Biochemist: The target is a 3'-5' exonuclease domain-containing protein from Liliopsida: MATDTYVTEVAFGSDVITTTVTSSGAAVDGWLRDVRSAYGPGLVVGLDVEWRPSFRADQNPVALLQLCVDRSCLIFQFLHADFVPASLGRFLANPGDCFVGVGVDKDAERLSDDHGLAVSNTVDLRPLAAERMGRPDLRQAGLQAVVRAVLGADVVKPQRVTMSRWDAYCLSNEQIRYACIDAFVSFQVGWSLLRT

The starting binder is a nanobody, numbered sequentially along its chain: QVQLQESGGGLVQSGGSLRLSCAASRNISSFLTMGWYRQAPGNQRELVASILRAGPAIYVDSVKGRFTISRDIAENTVYLQMNSLNPEDTAVYYCKGLTLSMASGGDYWGKGTQVTVSS

The two are predicted to dock like this:
């Protein structure tokens, strides 16, 4: 089956994120190479995942991986991919890079369980923000609260999108925006706090 | 190109106060963080205070309660109010702005202003 790669721009506040949505392993390899070339080693990477919610006991596998560095975001559609490139495994397992997000350890566990991908160096934004800002309440906060506390920005999470078919072959513009923004704001928060 | 210019340094007696200013060549609300770092002779440059885009500040423990970082967005200026100064605060103080541009390292630095605290 043919794979698909779609490049679009997602606006969030004054930022424009170049977002690559793909099911092509070769496109993933290219994106990772470009990011490494542009920014070198020692990356801070916003990481998020999505899956189709299940109303039954069994959990659906992770459908999307989002990686965001600077204003460049990858959305990789695992369940429609021709292959998962070895370069992705090496990228995630690189201890020299730092993968940030809210609940990012659980996302890493899901990537390992569902797709055999290990993420070596994760930093959960909740305890990071709580300690750096002297705000113990942030240890239990959601992404929206952390983003507001650090960036002064609002992230909208409508239930129709969070509960949507993330395993769809063609993602909607709303799904792409949501998935991109979650990874982008995770990057921004991590970048702000780790570079202070 | 972002330019940052510090002012307000000088010589002050122990227990005294100084206010540093950092004027930016672009809208300071566009930075992810702005902050003050200092470097004493023979030491590495270290964080003093940083202000997040949302407005809250982060301080190194040695200055908490004595120093206050603030900003005036309309004037494109970040301030460091330094109270209860002691000789250990003697250093060159640098303004820093953090942007998303990782290709340049993200950091923009001023040229520094000398603060000397006499006993």

Where do they meet?

Structural biologist: The structures and binding outcomes here are all computer predictions, not measurements. The site is mostly helical. The binder's CDR1 rests on target Q188, W191 and S192, while CDR2 covers a hydrophobic patch around M133, V150 and L151. CDR3 runs across target W191 and R195 toward F184, F187, Y39 and the loop bearing D70 and R71.

Biochemist: What is the predicted impact of A54T on binding strength?

Structural biologist: Predicted binding strength falls sharply. In CDR2, A54 lies against target V150 and L151, with a backbone-to-backbone hydrogen bond to V150. The mutant cannot be placed reliably on the target, so I can only infer that threonine's branched side chain crowds this close approach.

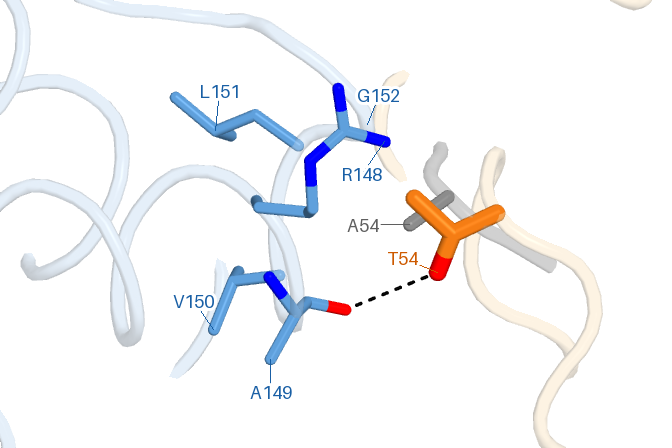
A54T near target V150 and L151, with the old side chain gray, the new one orange and target residues blue. Each close-up shows one of several predicted models, with close polar atoms joined by dashes; the text goes by what most predictions agree on, which may be fewer bonds.

Biochemist: Is L98E/T99S/L100F/S101G, in CDR3, expected to strengthen the binder's hold?

Structural biologist: No, predicted binding gets much weaker. Binder L98 packs against target W191 and R195; E98 gains a salt bridge to R195 but trades the W191 packing for a hydrogen bond. Binder F100 keeps target R71 but loses F184 and F187, S99 loses the backbone bond to W191, and position 101 stays peripheral. Binder K96 and M102 also lose hydrogen bonds. The new polar contacts probably cannot repay these losses, though no single swap can be blamed.

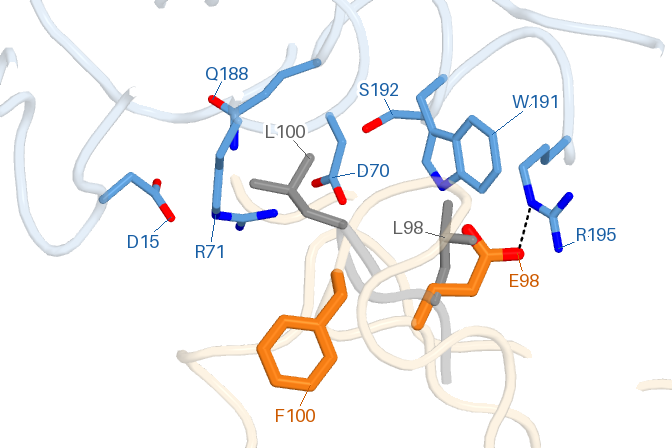
L100F and L98E with target R71, W191 and R195.

Biochemist: Compare L32R/P56F/A103K/G105L with the best design so far. Which is predicted to bind more tightly?

Structural biologist: The starting design, by a wide predicted margin. In CDR1, R32 gains a salt bridge to target D15 and a hydrogen bond to Q188, but leaves W191 and sits near the like charge of R71. Binder F56 adds contact with target R135. In CDR3, K103 loses target Y39, L105 loses the backbone bond to R195, and M102 lets go of V69 and D70. Repulsion and a loosened CDR3 may outweigh the gains.

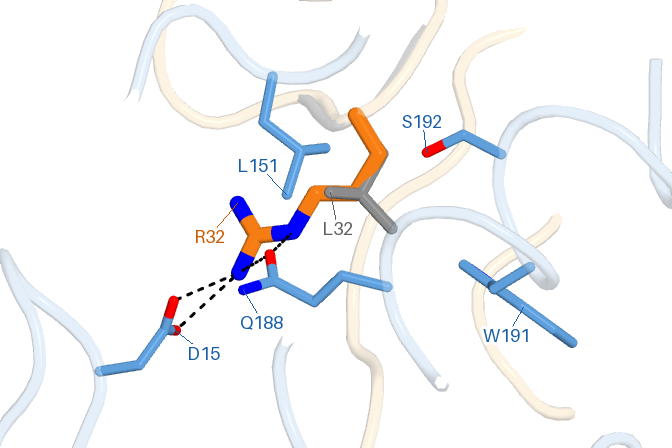
L32R with target D15, Q188 and W191.

Biochemist: If we swap in S50Y/R53G, does the modelled binder hold on any differently?

Structural biologist: Yes, it is predicted to lose much of its hold. In CDR2, S50 only grazes target T196, while R53 leans on L151. No trustworthy arrangement emerges for the mutant. Tyrosine may be too bulky, or glycine may remove useful packing and slacken the loop.

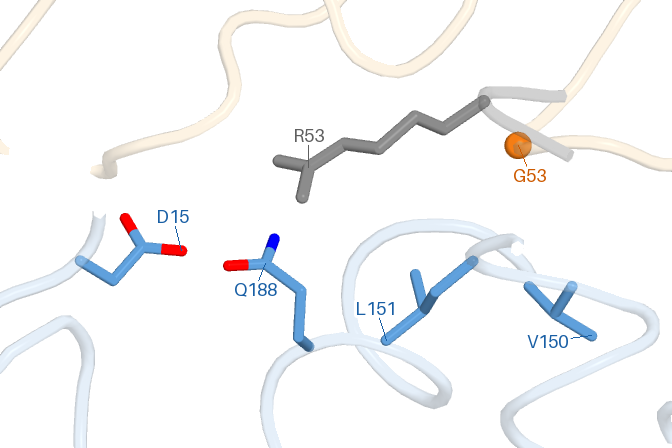
R53G with target D15, V150 and L151.

Biochemist: Does A54G/L98F/L100Y/M102F compromise predicted recognition of the target?

Structural biologist: Yes, predicted recognition is badly compromised. Binder L98, L100 and M102 fit among the target's aromatic residues, including Y39, F187 and W191. Replacing them with rigid rings could spoil that fit, while G54 removes the methyl group beside target V150. The mutant's placement is too uncertain to separate these possibilities.

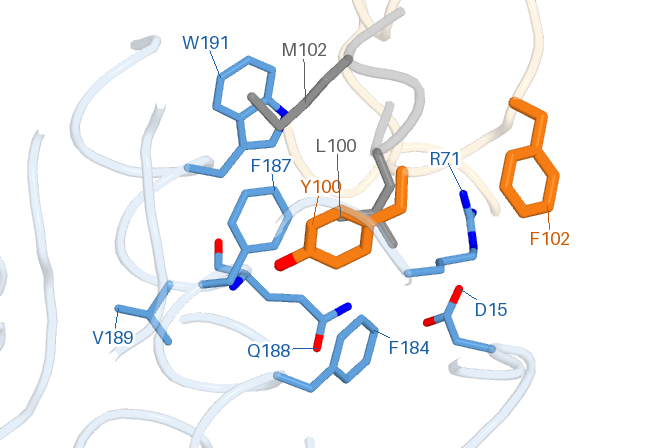
L100Y and M102F laid onto the earlier design's pose, with target F184, F187 and W191.

Biochemist: What does D107E do to computed binding strength?

Structural biologist: Computed binding strength drops steeply. D107, in CDR3, forms a salt bridge with target R195, and the mutant has no dependable bound structure. Glutamate keeps the charge and adds just one methylene, so the contacts don't explain so large an effect.

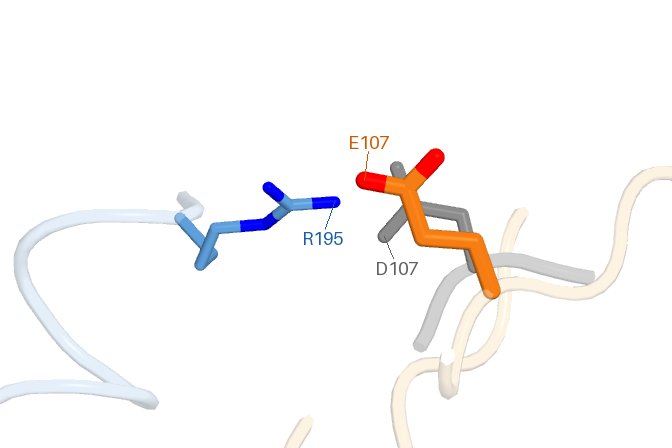
D107E laid onto the earlier design's pose, beside target R195.

Biochemist: Does A54Q/M102W strengthen the modelled hold?

Structural biologist: No, modelled binding becomes far weaker. Binder A54 sits close against target V150, and M102 nestles among Y39, L43, V69, F187 and W191. Both swaps add bulk, so crowding is plausible, but there is no reliable complex to confirm it.

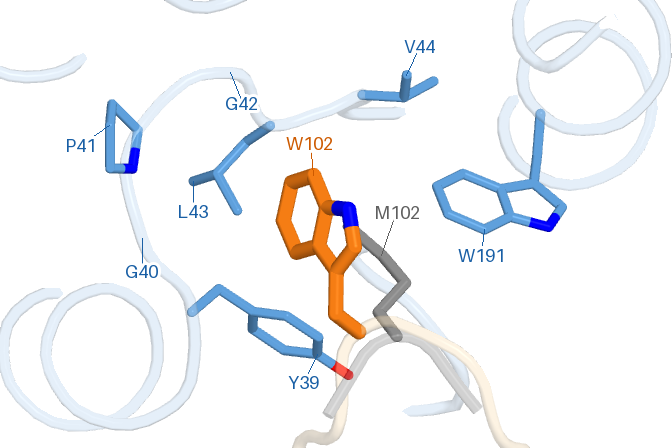
M102W with target Y39, L43 and W191.

Biochemist: Between R53Y/K96W and the best design so far, which is expected to bind more tightly?

Structural biologist: The starting design is expected to bind far more tightly. Binder R53 touches target L151, and K96, at the base of CDR3, donates a hydrogen bond to the backbone of target R195. The mutant finds no convincing position. Large aromatics replace flexible, positive side chains, perhaps sacrificing that bond or distorting the loops.

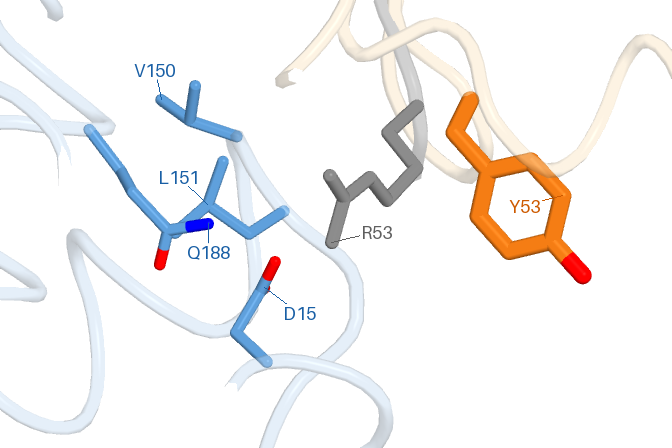
R53Y laid onto the earlier design's pose, with target D15 and L151.

Biochemist: With L52V/R53S/L100R/G106V swapped in, does the predicted hold change?

Structural biologist: Yes, the predicted hold is much poorer, and the new contacts cannot be trusted. Shortening binder L52 and R53 could strip packing from target M133, V150 and L151. Binder R100 brings positive charge to a position facing target R71, F184 and F187. G106 only brushes target W191, though valine there might restrict CDR3. Any of these could contribute.

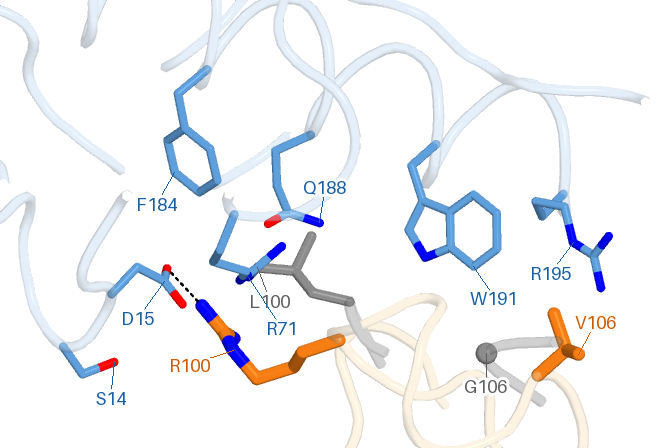
L100R and G106V with target R71, F184 and W191.

Biochemist: Is A54V/D107N predicted to compromise recognition?

Structural biologist: Yes, predicted recognition suffers severely, with no clear binding mode. Valine at binder position 54 is branched like threonine and may likewise crowd target V150. N107 lacks the charge for the salt bridge to target R195. Their effects can't be separated, and the starting design stays.

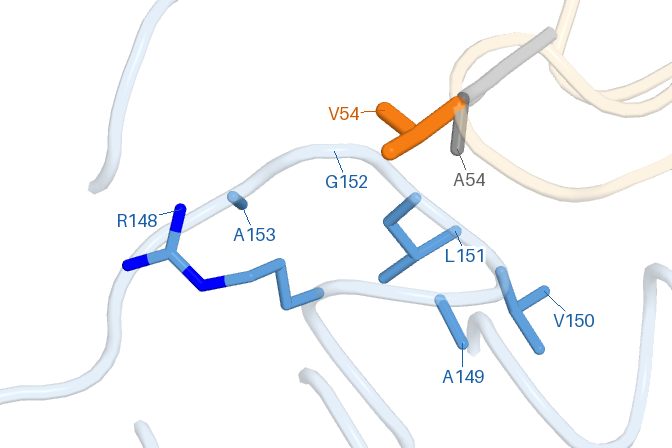
A54V laid onto the earlier design's pose, with target A149, V150 and L151.

Biochemist: How does L32M affect predicted binding strength?

Structural biologist: Predicted binding strength increases, and this becomes the best design so far. In CDR1, L32 contacts target Q188 and W191, whereas M32 keeps only Q188. Unbranched methionine may settle more comfortably against the helix, but the contacts alone don't account for the gain.

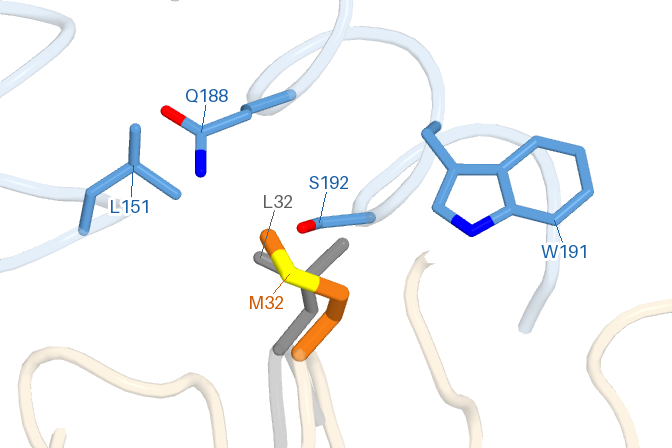
L32M with target Q188, W191 and S192.

Biochemist: On top of M32, does A54S/P56Y strengthen the computed hold?

Structural biologist: Yes, it strengthens computed binding, and both CDR2 swaps carry forward. S54 keeps alanine's contacts and adds hydrogen bonds to the target backbone at A149 and V150. It offers a hydroxyl without threonine's extra methyl, which may be why it fits. Binder Y56 still rests on target M133, but also bonds to its backbone and reaches R135. Nearby, binder R53 gains a salt bridge with target D15, while I58 leaves target R132. This mutant alone can't divide the credit.

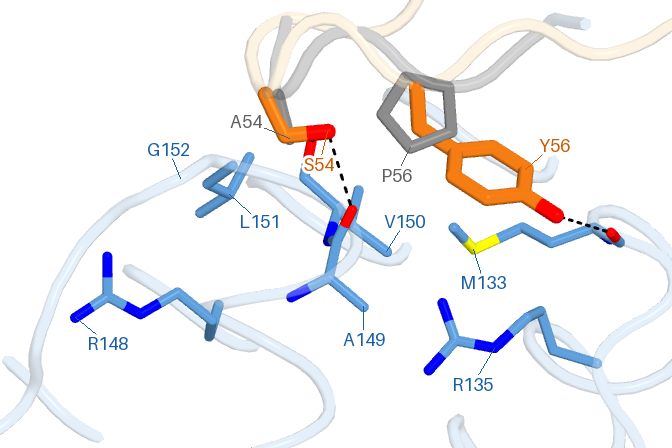
A54S and P56Y with target M133, R135, A149 and V150.

Biochemist: Compare L52F/T99S/S101G/D107E with the best design so far. Which has the tighter predicted binding?

Structural biologist: The mutant is predicted to bind more tightly, so all its swaps are kept. In CDR2, F52 retains target M133 and V150 and also reaches S192 and L193, plausibly filling the patch better. In CDR3, S99 keeps the backbone bond to target W191, and G101 gains one to D70. However, E107 loses the salt bridge to target R195, and M102 slips off L43, F187 and W191. D107E fares badly alone, and T99S and S101G appear in an earlier losing mutant, so context seems to matter. No swap is isolated here.

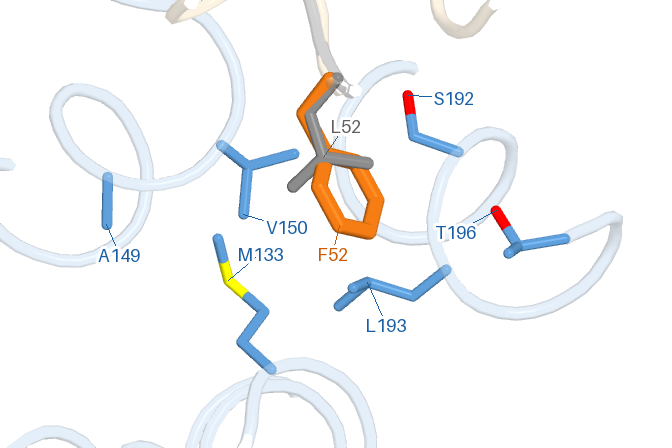
L52F with target M133, V150, S192 and L193.

Biochemist: If we swap in Y56P, does the modelled binder hold on differently?

Structural biologist: Yes, it is predicted to lose hold, so Y56 stays. Proline still touches target M133 but gives up the backbone hydrogen bond and the R135 contact. Binder R53 also loses target D15 and L151, while T33 exchanges packing on S192 for a hydrogen bond to T196. This single reversal supports a contribution from tyrosine itself, perhaps partly through positioning CDR2.

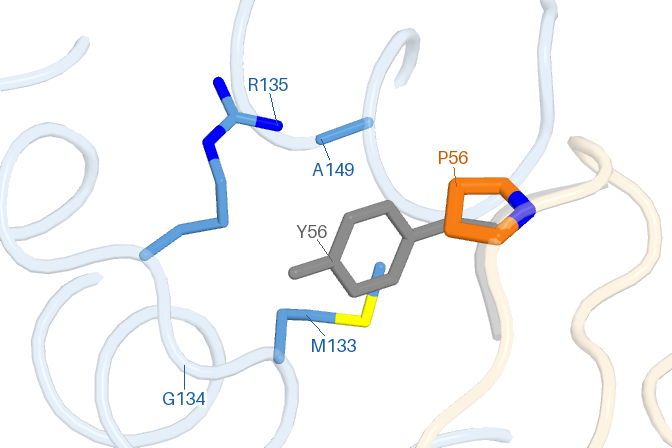
Y56P with target M133, G134 and R135.

Biochemist: Does F52Y/K96S/L98Q/L100F compromise computed recognition?

Structural biologist: Yes, computed recognition is heavily compromised, despite added contacts. Binder Y52 gains a hydrogen bond to target T196, and F100 spreads onto D70 and Q188. But S96 loses lysine's bond to the backbone of target R195, and Q98 replaces packing on W191 and R195 with a hydrogen bond to R195. I suspect those losses matter more, though the swaps are confounded.

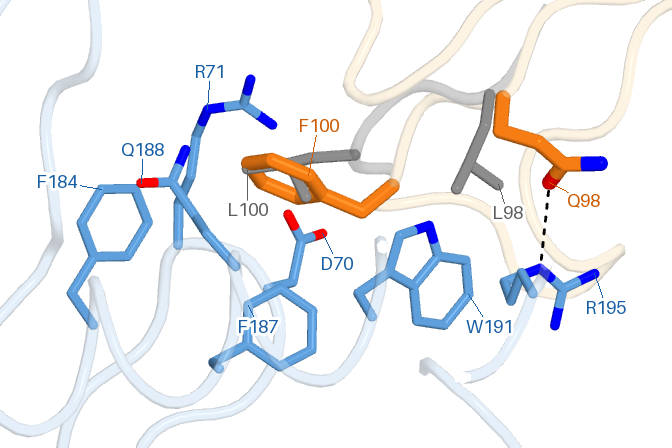
L100F and L98Q with target F184, F187, W191 and R195.

Biochemist: What is the expected impact of L98G on binding strength?

Structural biologist: Expected binding strength decreases greatly, so leucine stays. Glycine removes the CDR3 side chain lying against target W191 and R195, and the mutant cannot be positioned with confidence. Lost hydrophobic packing is a likely cause, possibly together with a floppier loop.

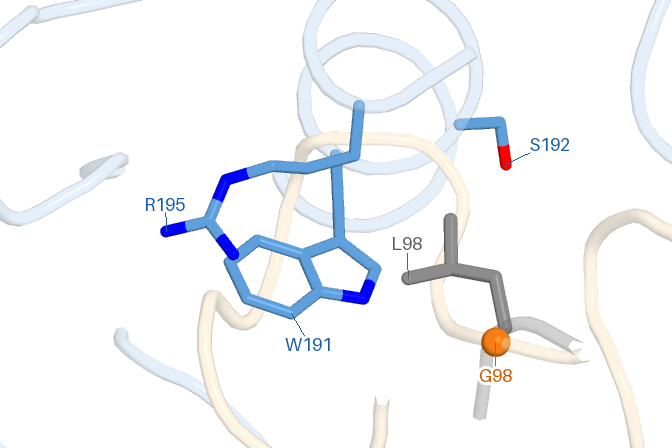
L98G laid onto the earlier design's pose, with target W191, S192 and R195.

Biochemist: Which design comes out best overall?

Structural biologist: The one carrying L32M/L52F/A54S/P56Y/T99S/S101G/D107E, which is predicted to bind far better than the start: QVQLQESGGGLVQSGGSLRLSCAASRNISSFMTMGWYRQAPGNQRELVASIFRSGYAIYVDSVKGRFTISRDIAENTVYLQMNSLNPEDTAVYYCKGLSLGMASGGEYWGKGTQVTVSS

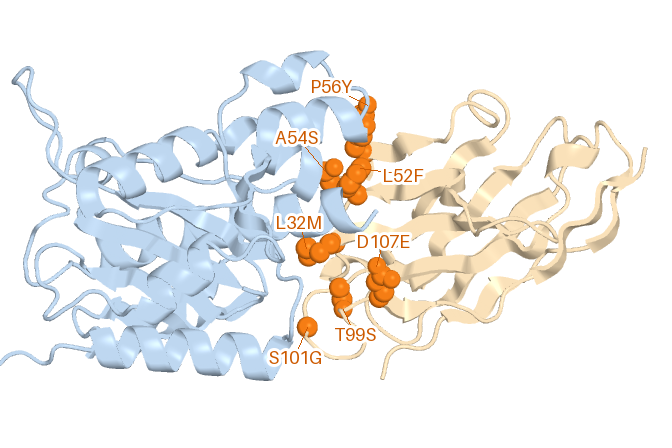
The whole final complex, with the target pale blue, the binder pale orange and side chains that differ from the start as orange spheres.

Biochemist: What does this target want from a binder?

Structural biologist: The predictions favor a CDR2 that covers the target's M133 and V150 patch and hydrogen bonds to its backbone. Tyrosine at binder position 56 has direct support, while phenylalanine at 52 and small, unbranched serine at 54 succeed in combinations. Binder R53 supplies a positive partner for target D15. In CDR1, methionine is preferred to leucine at 32.

In CDR3, they favor keeping leucine at 98 against target W191 and R195. Less directly, they support leucine at 100 against F184 and F187, and lysine at 96 reaching the backbone of R195. Small residues at binder positions 99, 101 and 105 bond through their backbones, and the salt bridge from 107 is dispensable in the final context.

They disfavor threonine at 54 and glycine at 98. Mutants with other bulky residues at 54, polar residues at 98, or aromatics at 98, 100 or 102 also fare poorly, though always alongside other swaps. Extra contacts are no assurance of better predicted binding when existing packing is given up to make them.